Biochemist: The starting design is a nanobody against a CBS domain-containing protein from Paenibacillus, possibly just one domain of it.

Target: MQIIEVMTRQVQTCQTSDPVEKAAKIMEQGNVGAVPIVDQAGRLTGIMTDRDIVLRGVAKNKDLRMTTCEELMTGEVKCCEPHTEIHEAANMLAQHQIRRLPVVDNQGRLVGICAIGDLAVRDIYINESGEALNQISKGSGTIQ

Nanobody: EVQLVESGGGLVQAGGSLRLSCVASGITDSNSLMAWYRQPPGNERDWVATIWGGRTFYADSVKGRFTVSRDNAKNTLYLQMNSLEPEDTATYYCWDAANAIWGQGTLVTVSS

The predicted pose of the binder on its target:
Amino acid sequence: MQIIEVMTRQVQTCQTSDPVEKAAKIMEQGNVGAVPIVDQAGRLTGIMTDRDIVLRGVAKNKDLRMTTCEELMTGEVKCCEPHTEIHEAANMLAQHQIRRLPVVDNQGRLVGICAIGDLAVRDIYINESGEALNQISKGSGTIQ
Amino acid sequence: EVQLVESGGGLVQAGGSLRLSCVASGITDSNSLMAWYRQPPGNERDWVATIWGGRTFYADSVKGRFTVSRDNAKNTLYLQMNSLEPEDTATYYCWDAANAIWGQGTLVTVSS
Repeated sequence: MQIIEVMTRQVQTCQTSDPVEKAAKIMEQGNVGAVPIVDQAGRLTGIMTDRDIVLRGVAKNKDLRMTTCEELMTGEVKCCEPHTEIHEAANMLAQHQIRRLPVVDNQGRLVGICAIGDLAVRDIYINESGEALNQISKGSGTIQ
Repeated sequence: EVQLVESGGGLVQAGGSLRLSCVASGITDSNSLMAWYRQPPGNERDWVATIWGGRTFYADSVKGRFTVSRDNAKNTLYLQMNSLEPEDTATYYCWDAANAIWGQGTLVTVSS
């Protein structure tokens, strides 16, 4: 099963020049812990996490309305391709301790995102024995 | 109109505990980012702790001693402060990111 079959295709994003406040509102409204940052061509350039906003913004007394996403974002982004197998994607999420994995095409354009909860729910349906996977889903909900 | 009112400050011996409260009047989203800061006498305001959508974050200097929590039914943010040290002496402020507002502050004095 490939990531394209389970990924979320309609992804809210910010551009590098957008205020961090926009990313924070997307996180709150969408109940998510990460927002992809793209350029004007839709190419993935970074990711903004709730941890980035808190530790680099709030903790440093930054004005989130005046600070840009480029200033606070994580520029080294772990991502995958649409044909990536779901177990490989799950291993990437676990290995890098991330909850959301951007999916990019061969030109680096963002085409989707896969959350750890998307994989956990899918395994439950396929396996029908998801006690450990239920714990992963609960962990994702707690974090956002 | 959103207002933040802190309470629970006071004088406490080193090693003691205090619990600060911040009551938000007005509309407060349970997922909103709220934080505690402190300003030691004669110093800049320092970040202490943040709660955001069930996630909590702490400055290294308070990690393991302080706990931030929220009671959404009461629109109240808490800071449980244990194992207090004289260096924790400060005015503590509550902050709400969505409205960009501060409380008036509550003074905590930790005596040796």

How does it sit?

Structural biologist: On a mostly helical patch. Numbering each chain sequentially, the binder's Leu33, Trp47, Thr50, Trp52, Phe57 and Trp95 gather around the target's Val54 and Val58. Binder Arg55 forms a salt bridge with target Asp50, and binder Tyr37 hydrogen-bonds to the backbone of Val58. All the structures and outcomes here are computed predictions, not laboratory measurements.

Biochemist: What does A100D do in CDR3?

Structural biologist: Predicted affinity is much lower. Binder Ala100 only grazes target Arg65, and the mutant has no reliable placement. Aspartate might seem a natural partner for arginine, so that contact doesn't explain the loss.

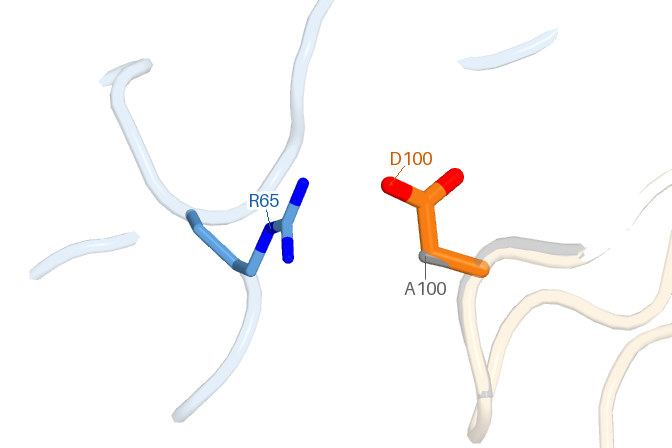
A100D laid onto the parent's pose near target Arg65, with the old side chain gray, the new one orange and target residues blue. These views use one predicted model apiece and draw its polar contacts as dashes; the description keeps to bonds found in a majority of the models.

Biochemist: And S32G, in CDR1?

Structural biologist: Predicted affinity is essentially unchanged. Serine and glycine both just brush target Glu28, so the hydroxyl seems to add little. We keep the parent.

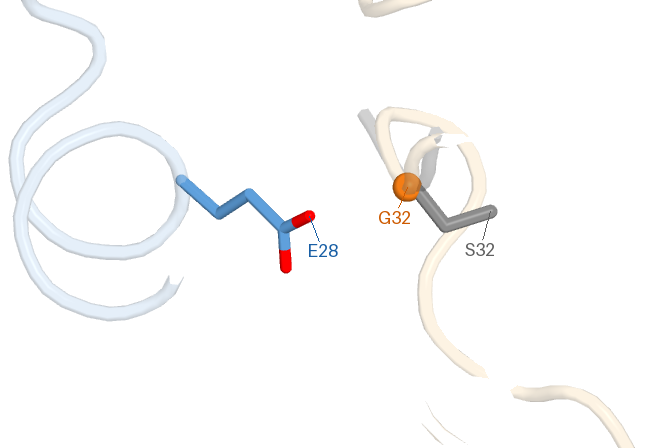
S32G beside target Glu28.

Biochemist: What about F57N, in CDR2?

Structural biologist: It is predicted to impair binding severely. Binder Phe57 lies against the target's Asp50, Arg51 and Val54, whereas the mutant finds no convincing pose. A small polar amide probably cannot replace a ring that covers both valine and the stems of charged side chains.

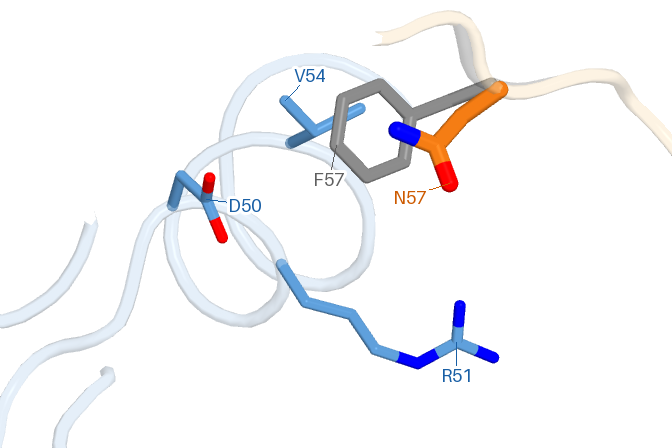
F57N laid onto the parent's pose, with target Asp50, Arg51 and Val54.

Biochemist: How does T50L fare, also in CDR2?

Structural biologist: Predicted affinity falls sharply. Binder Thr50 rests against target Val54, and with leucine the complex is uncertain. Leucine is more hydrophobic but also longer, and may not fit.

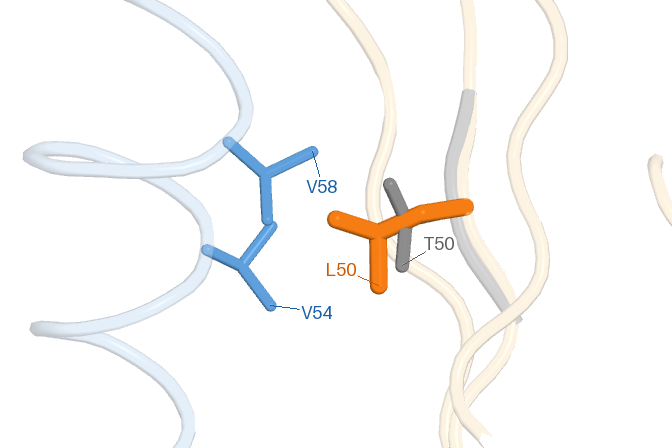
T50L laid onto the parent's pose, with target Val54 and Val58.

Biochemist: What happens with L33V+F57I?

Structural biologist: The pair is predicted to weaken binding greatly. In the parent, Leu33 in CDR1 meets target Val58 and Phe57 covers the neighboring helical surface; the mutant cannot be placed reliably. Both replacements are hydrophobic, which suggests that reach and shape matter, but we can't divide the blame.

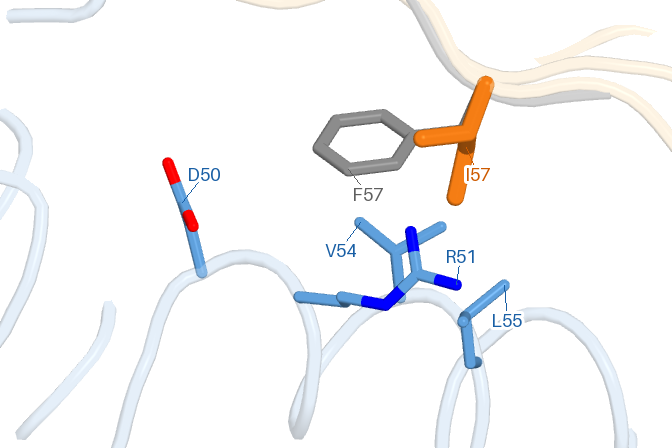
F57I laid onto the parent's pose, with target Asp50, Arg51, Val54 and Leu55.

Biochemist: And L33G by itself?

Structural biologist: Predicted affinity is far lower. Glycine removes the side chain that met target Val58, and no dependable pose remains. This single change points to Leu33 as part of the interface's hydrophobic core.

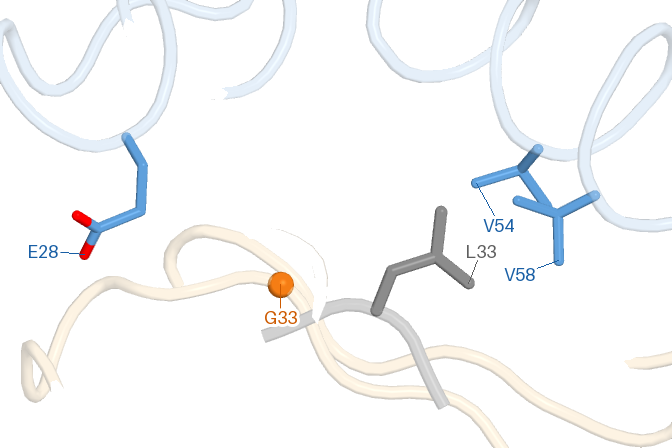
L33G with target Glu28, Val54 and Val58.

Biochemist: What about G53S+F57Y, both in CDR2?

Structural biologist: That mutant is predicted to impair binding. Binder position 53 makes no lasting target contact as glycine or serine. Tyr57 keeps the target's Arg51 and Val54 but loses Asp50. The added hydroxyl may shift the ring, or serine may strain the loop; the pair doesn't tell us which.

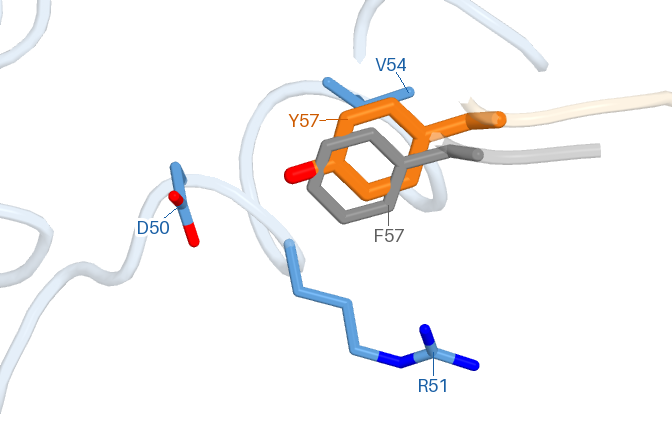
F57Y with target Asp50, Arg51 and Val54.

Biochemist: What does G54T do in the same loop?

Structural biologist: Predicted affinity is higher, and this mutant becomes the parent. Neither glycine nor threonine at binder position 54 touches the target consistently, so contacts don't explain the gain. Threonine might restrict the loop's flexibility, but that is conjecture.

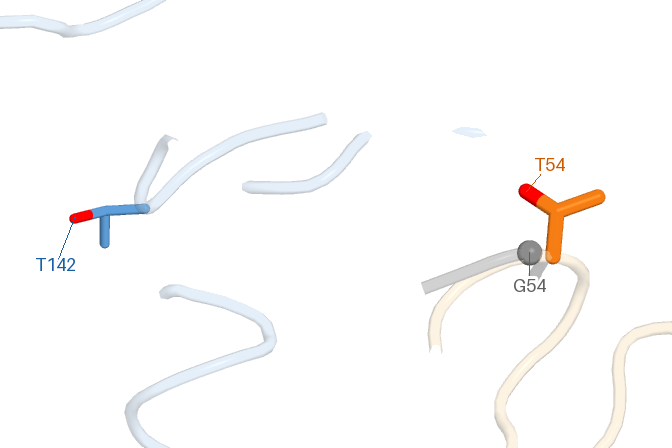
G54T with target Thr142.

Biochemist: And A98R, in CDR3?

Structural biologist: Predicted affinity stays about level. Binder Arg98 keeps alanine's backbone hydrogen bond to target Arg65 and adds a salt bridge to target Glu28. Such a pair may barely repay the cost of shedding water. The change is not carried forward from this mutant.

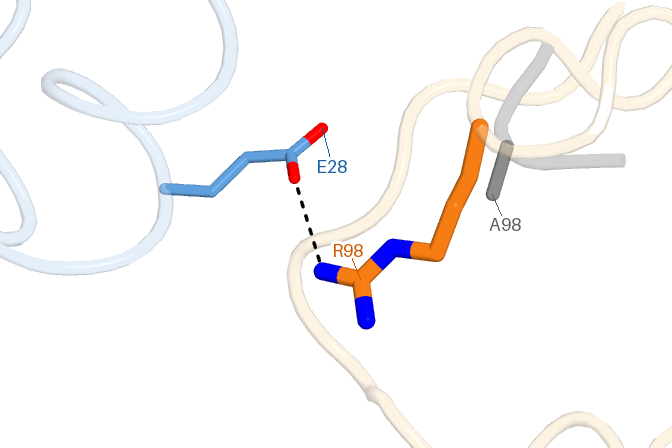
A98R with target Glu28.

Biochemist: How about L33S+F57G?

Structural biologist: Together they are predicted to impair binding heavily. This parent's Leu33 contacts target Val58, and its Phe57 contacts target Arg51 and Val54. With both large side chains gone, no credible pose emerges, plausibly because so much nonpolar surface is lost.

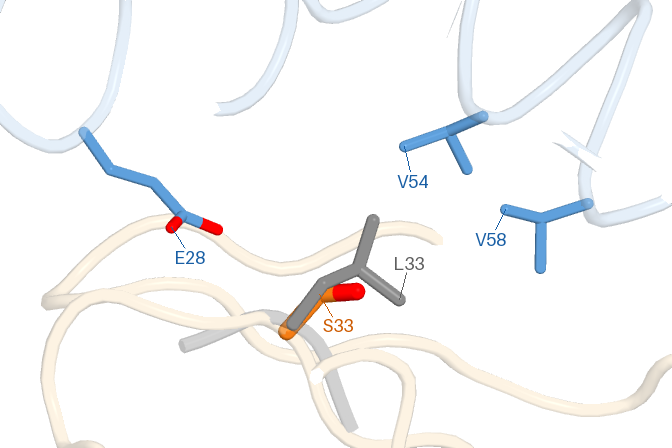
L33S laid onto the parent's pose, with target Glu28, Val54 and Val58.

Biochemist: What comes of W52F, in CDR2?

Structural biologist: It is predicted to improve binding. Binder Trp52 sits against the target's Ala24, Met27, Glu28, Asp50, Ile53 and Val54, and hydrogen-bonds to Glu28. Phenylalanine keeps all of these partners except Glu28.

Elsewhere, the binder's Asn31 now touches the target's Glu28 and Asn31 and hydrogen-bonds to the Glu28 backbone, while binder Ala98 loses its bond to target Arg65. The smaller ring may suit this largely nonpolar pocket and let CDR1 settle closer. The parent now carries G54T+W52F.

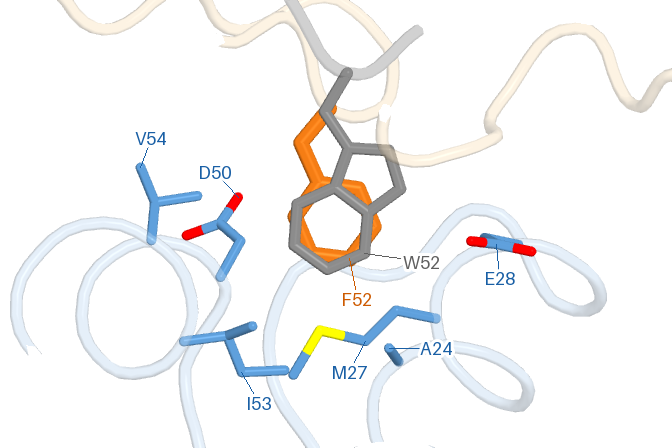
W52F with target Ala24, Met27, Glu28, Asp50, Ile53 and Val54.

Biochemist: And G53R?

Structural biologist: Predicted affinity drops steeply. Binder Gly53 has no stable target contact, but the mutant docks differently, with Arg53 skimming the target's Met1, Val6 and Val121. The loop may need glycine's small size or backbone freedom, which would also fit the G53S+F57Y result.

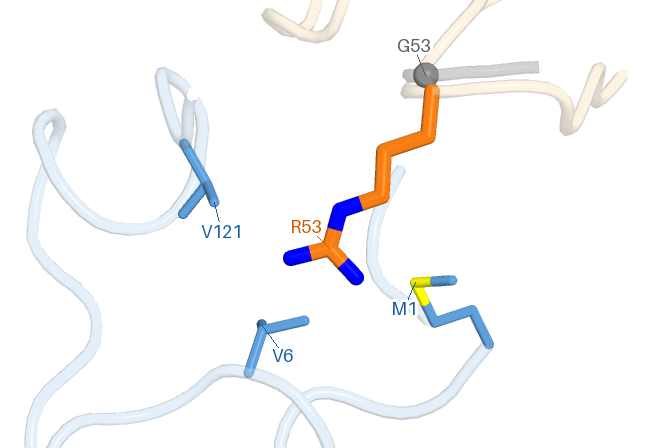
G53R with the old binder laid onto the new pose, showing target Met1, Val6 and Val121.

Biochemist: What does F52I do?

Structural biologist: It is predicted to impair binding drastically. Binder Phe52 fills the pocket around the target's Ala24, Met27 and Ile53, while isoleucine leaves the pose unresolved. Since tryptophan and phenylalanine both sit there, the pocket seems to prefer a flat aromatic ring to a branched chain.

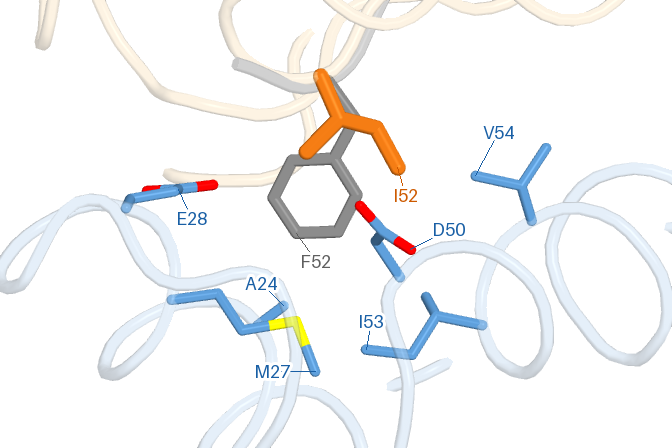
F52I laid onto the parent's pose, with target Ala24, Met27, Glu28, Asp50, Ile53 and Val54.

Biochemist: How does L33T turn out?

Structural biologist: Predicted affinity is much lower. Leucine's contact with target Val58 gives way to an uncertain complex. Threonine is shorter and more polar, and every shorter residue tried here, alone or paired, fares poorly, so leucine's reach probably matters.

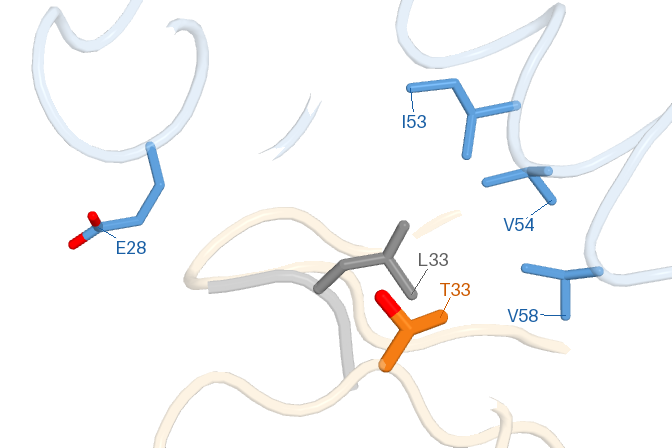
L33T with target Glu28, Ile53, Val54 and Val58.

Biochemist: What about D29Y+A98R, in CDR1 and CDR3?

Structural biologist: Predicted affinity is higher, and both changes are kept. Binder Asp29 lies against target Glu28, putting two negative charges together, whereas Tyr29 has no persistent target contact. Binder Ala98 lightly touches the target's Glu21, Lys25 and Glu28, and Arg98 forms a salt bridge to Glu28. The contact between the two chains' Asn31 residues disappears.

Trading repulsion for attraction at Glu28 is a plausible reason. But A98R alone was neutral in an earlier parent, and D29Y never appears alone, so neither can take the credit.

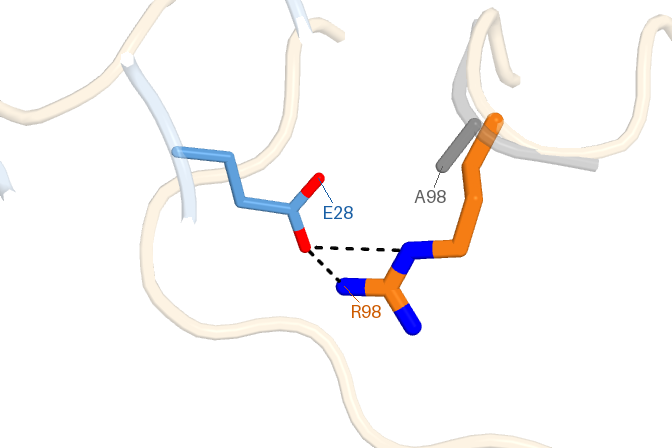
A98R with target Glu28.

Biochemist: Which design is best overall?

Structural biologist: The one carrying D29Y+W52F+G54T+A98R. Its predicted affinity is far higher than the starting design's, and its interface is modelled with confidence.

Final design: EVQLVESGGGLVQAGGSLRLSCVASGITYSNSLMAWYRQPPGNERDWVATIFGTRTFYADSVKGRFTVSRDNAKNTLYLQMNSLEPEDTATYYCWDARNAIWGQGTLVTVSS

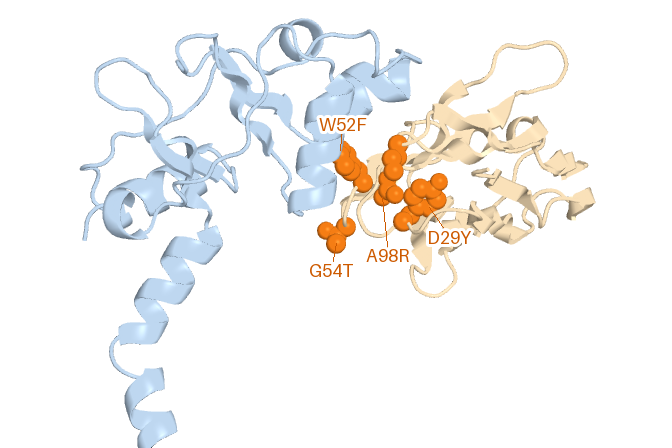
The whole final complex, with the target pale blue, the binder pale orange and side chains that differ from the start as orange spheres.

Biochemist: So what does this target want from a binder?

Structural biologist: The predictions favor close hydrophobic cover for the target's Val54 and Val58. On the binder, that means leucine at 33, compact threonine at 50 and phenylalanine at 57, supported by Trp47 and Trp95. Position 52 needs an aromatic ring, preferably phenylalanine, for the pocket by target Met27 and Ile53.

Around that core, the favored design pairs binder Arg55 with target Asp50 and binder Arg98 with target Glu28, while the binder's Asn31 and Tyr37 hydrogen-bond to the target backbone. In CDR2, the predictions favor glycine at 53 and threonine at 54, though neither makes a steady contact.

They argue against shortening binder Leu33, losing the ring at 52 or 57, and placing leucine at 50, arginine at 53 or aspartate at 100. An acidic side chain next to target Glu28 is probably best avoided too.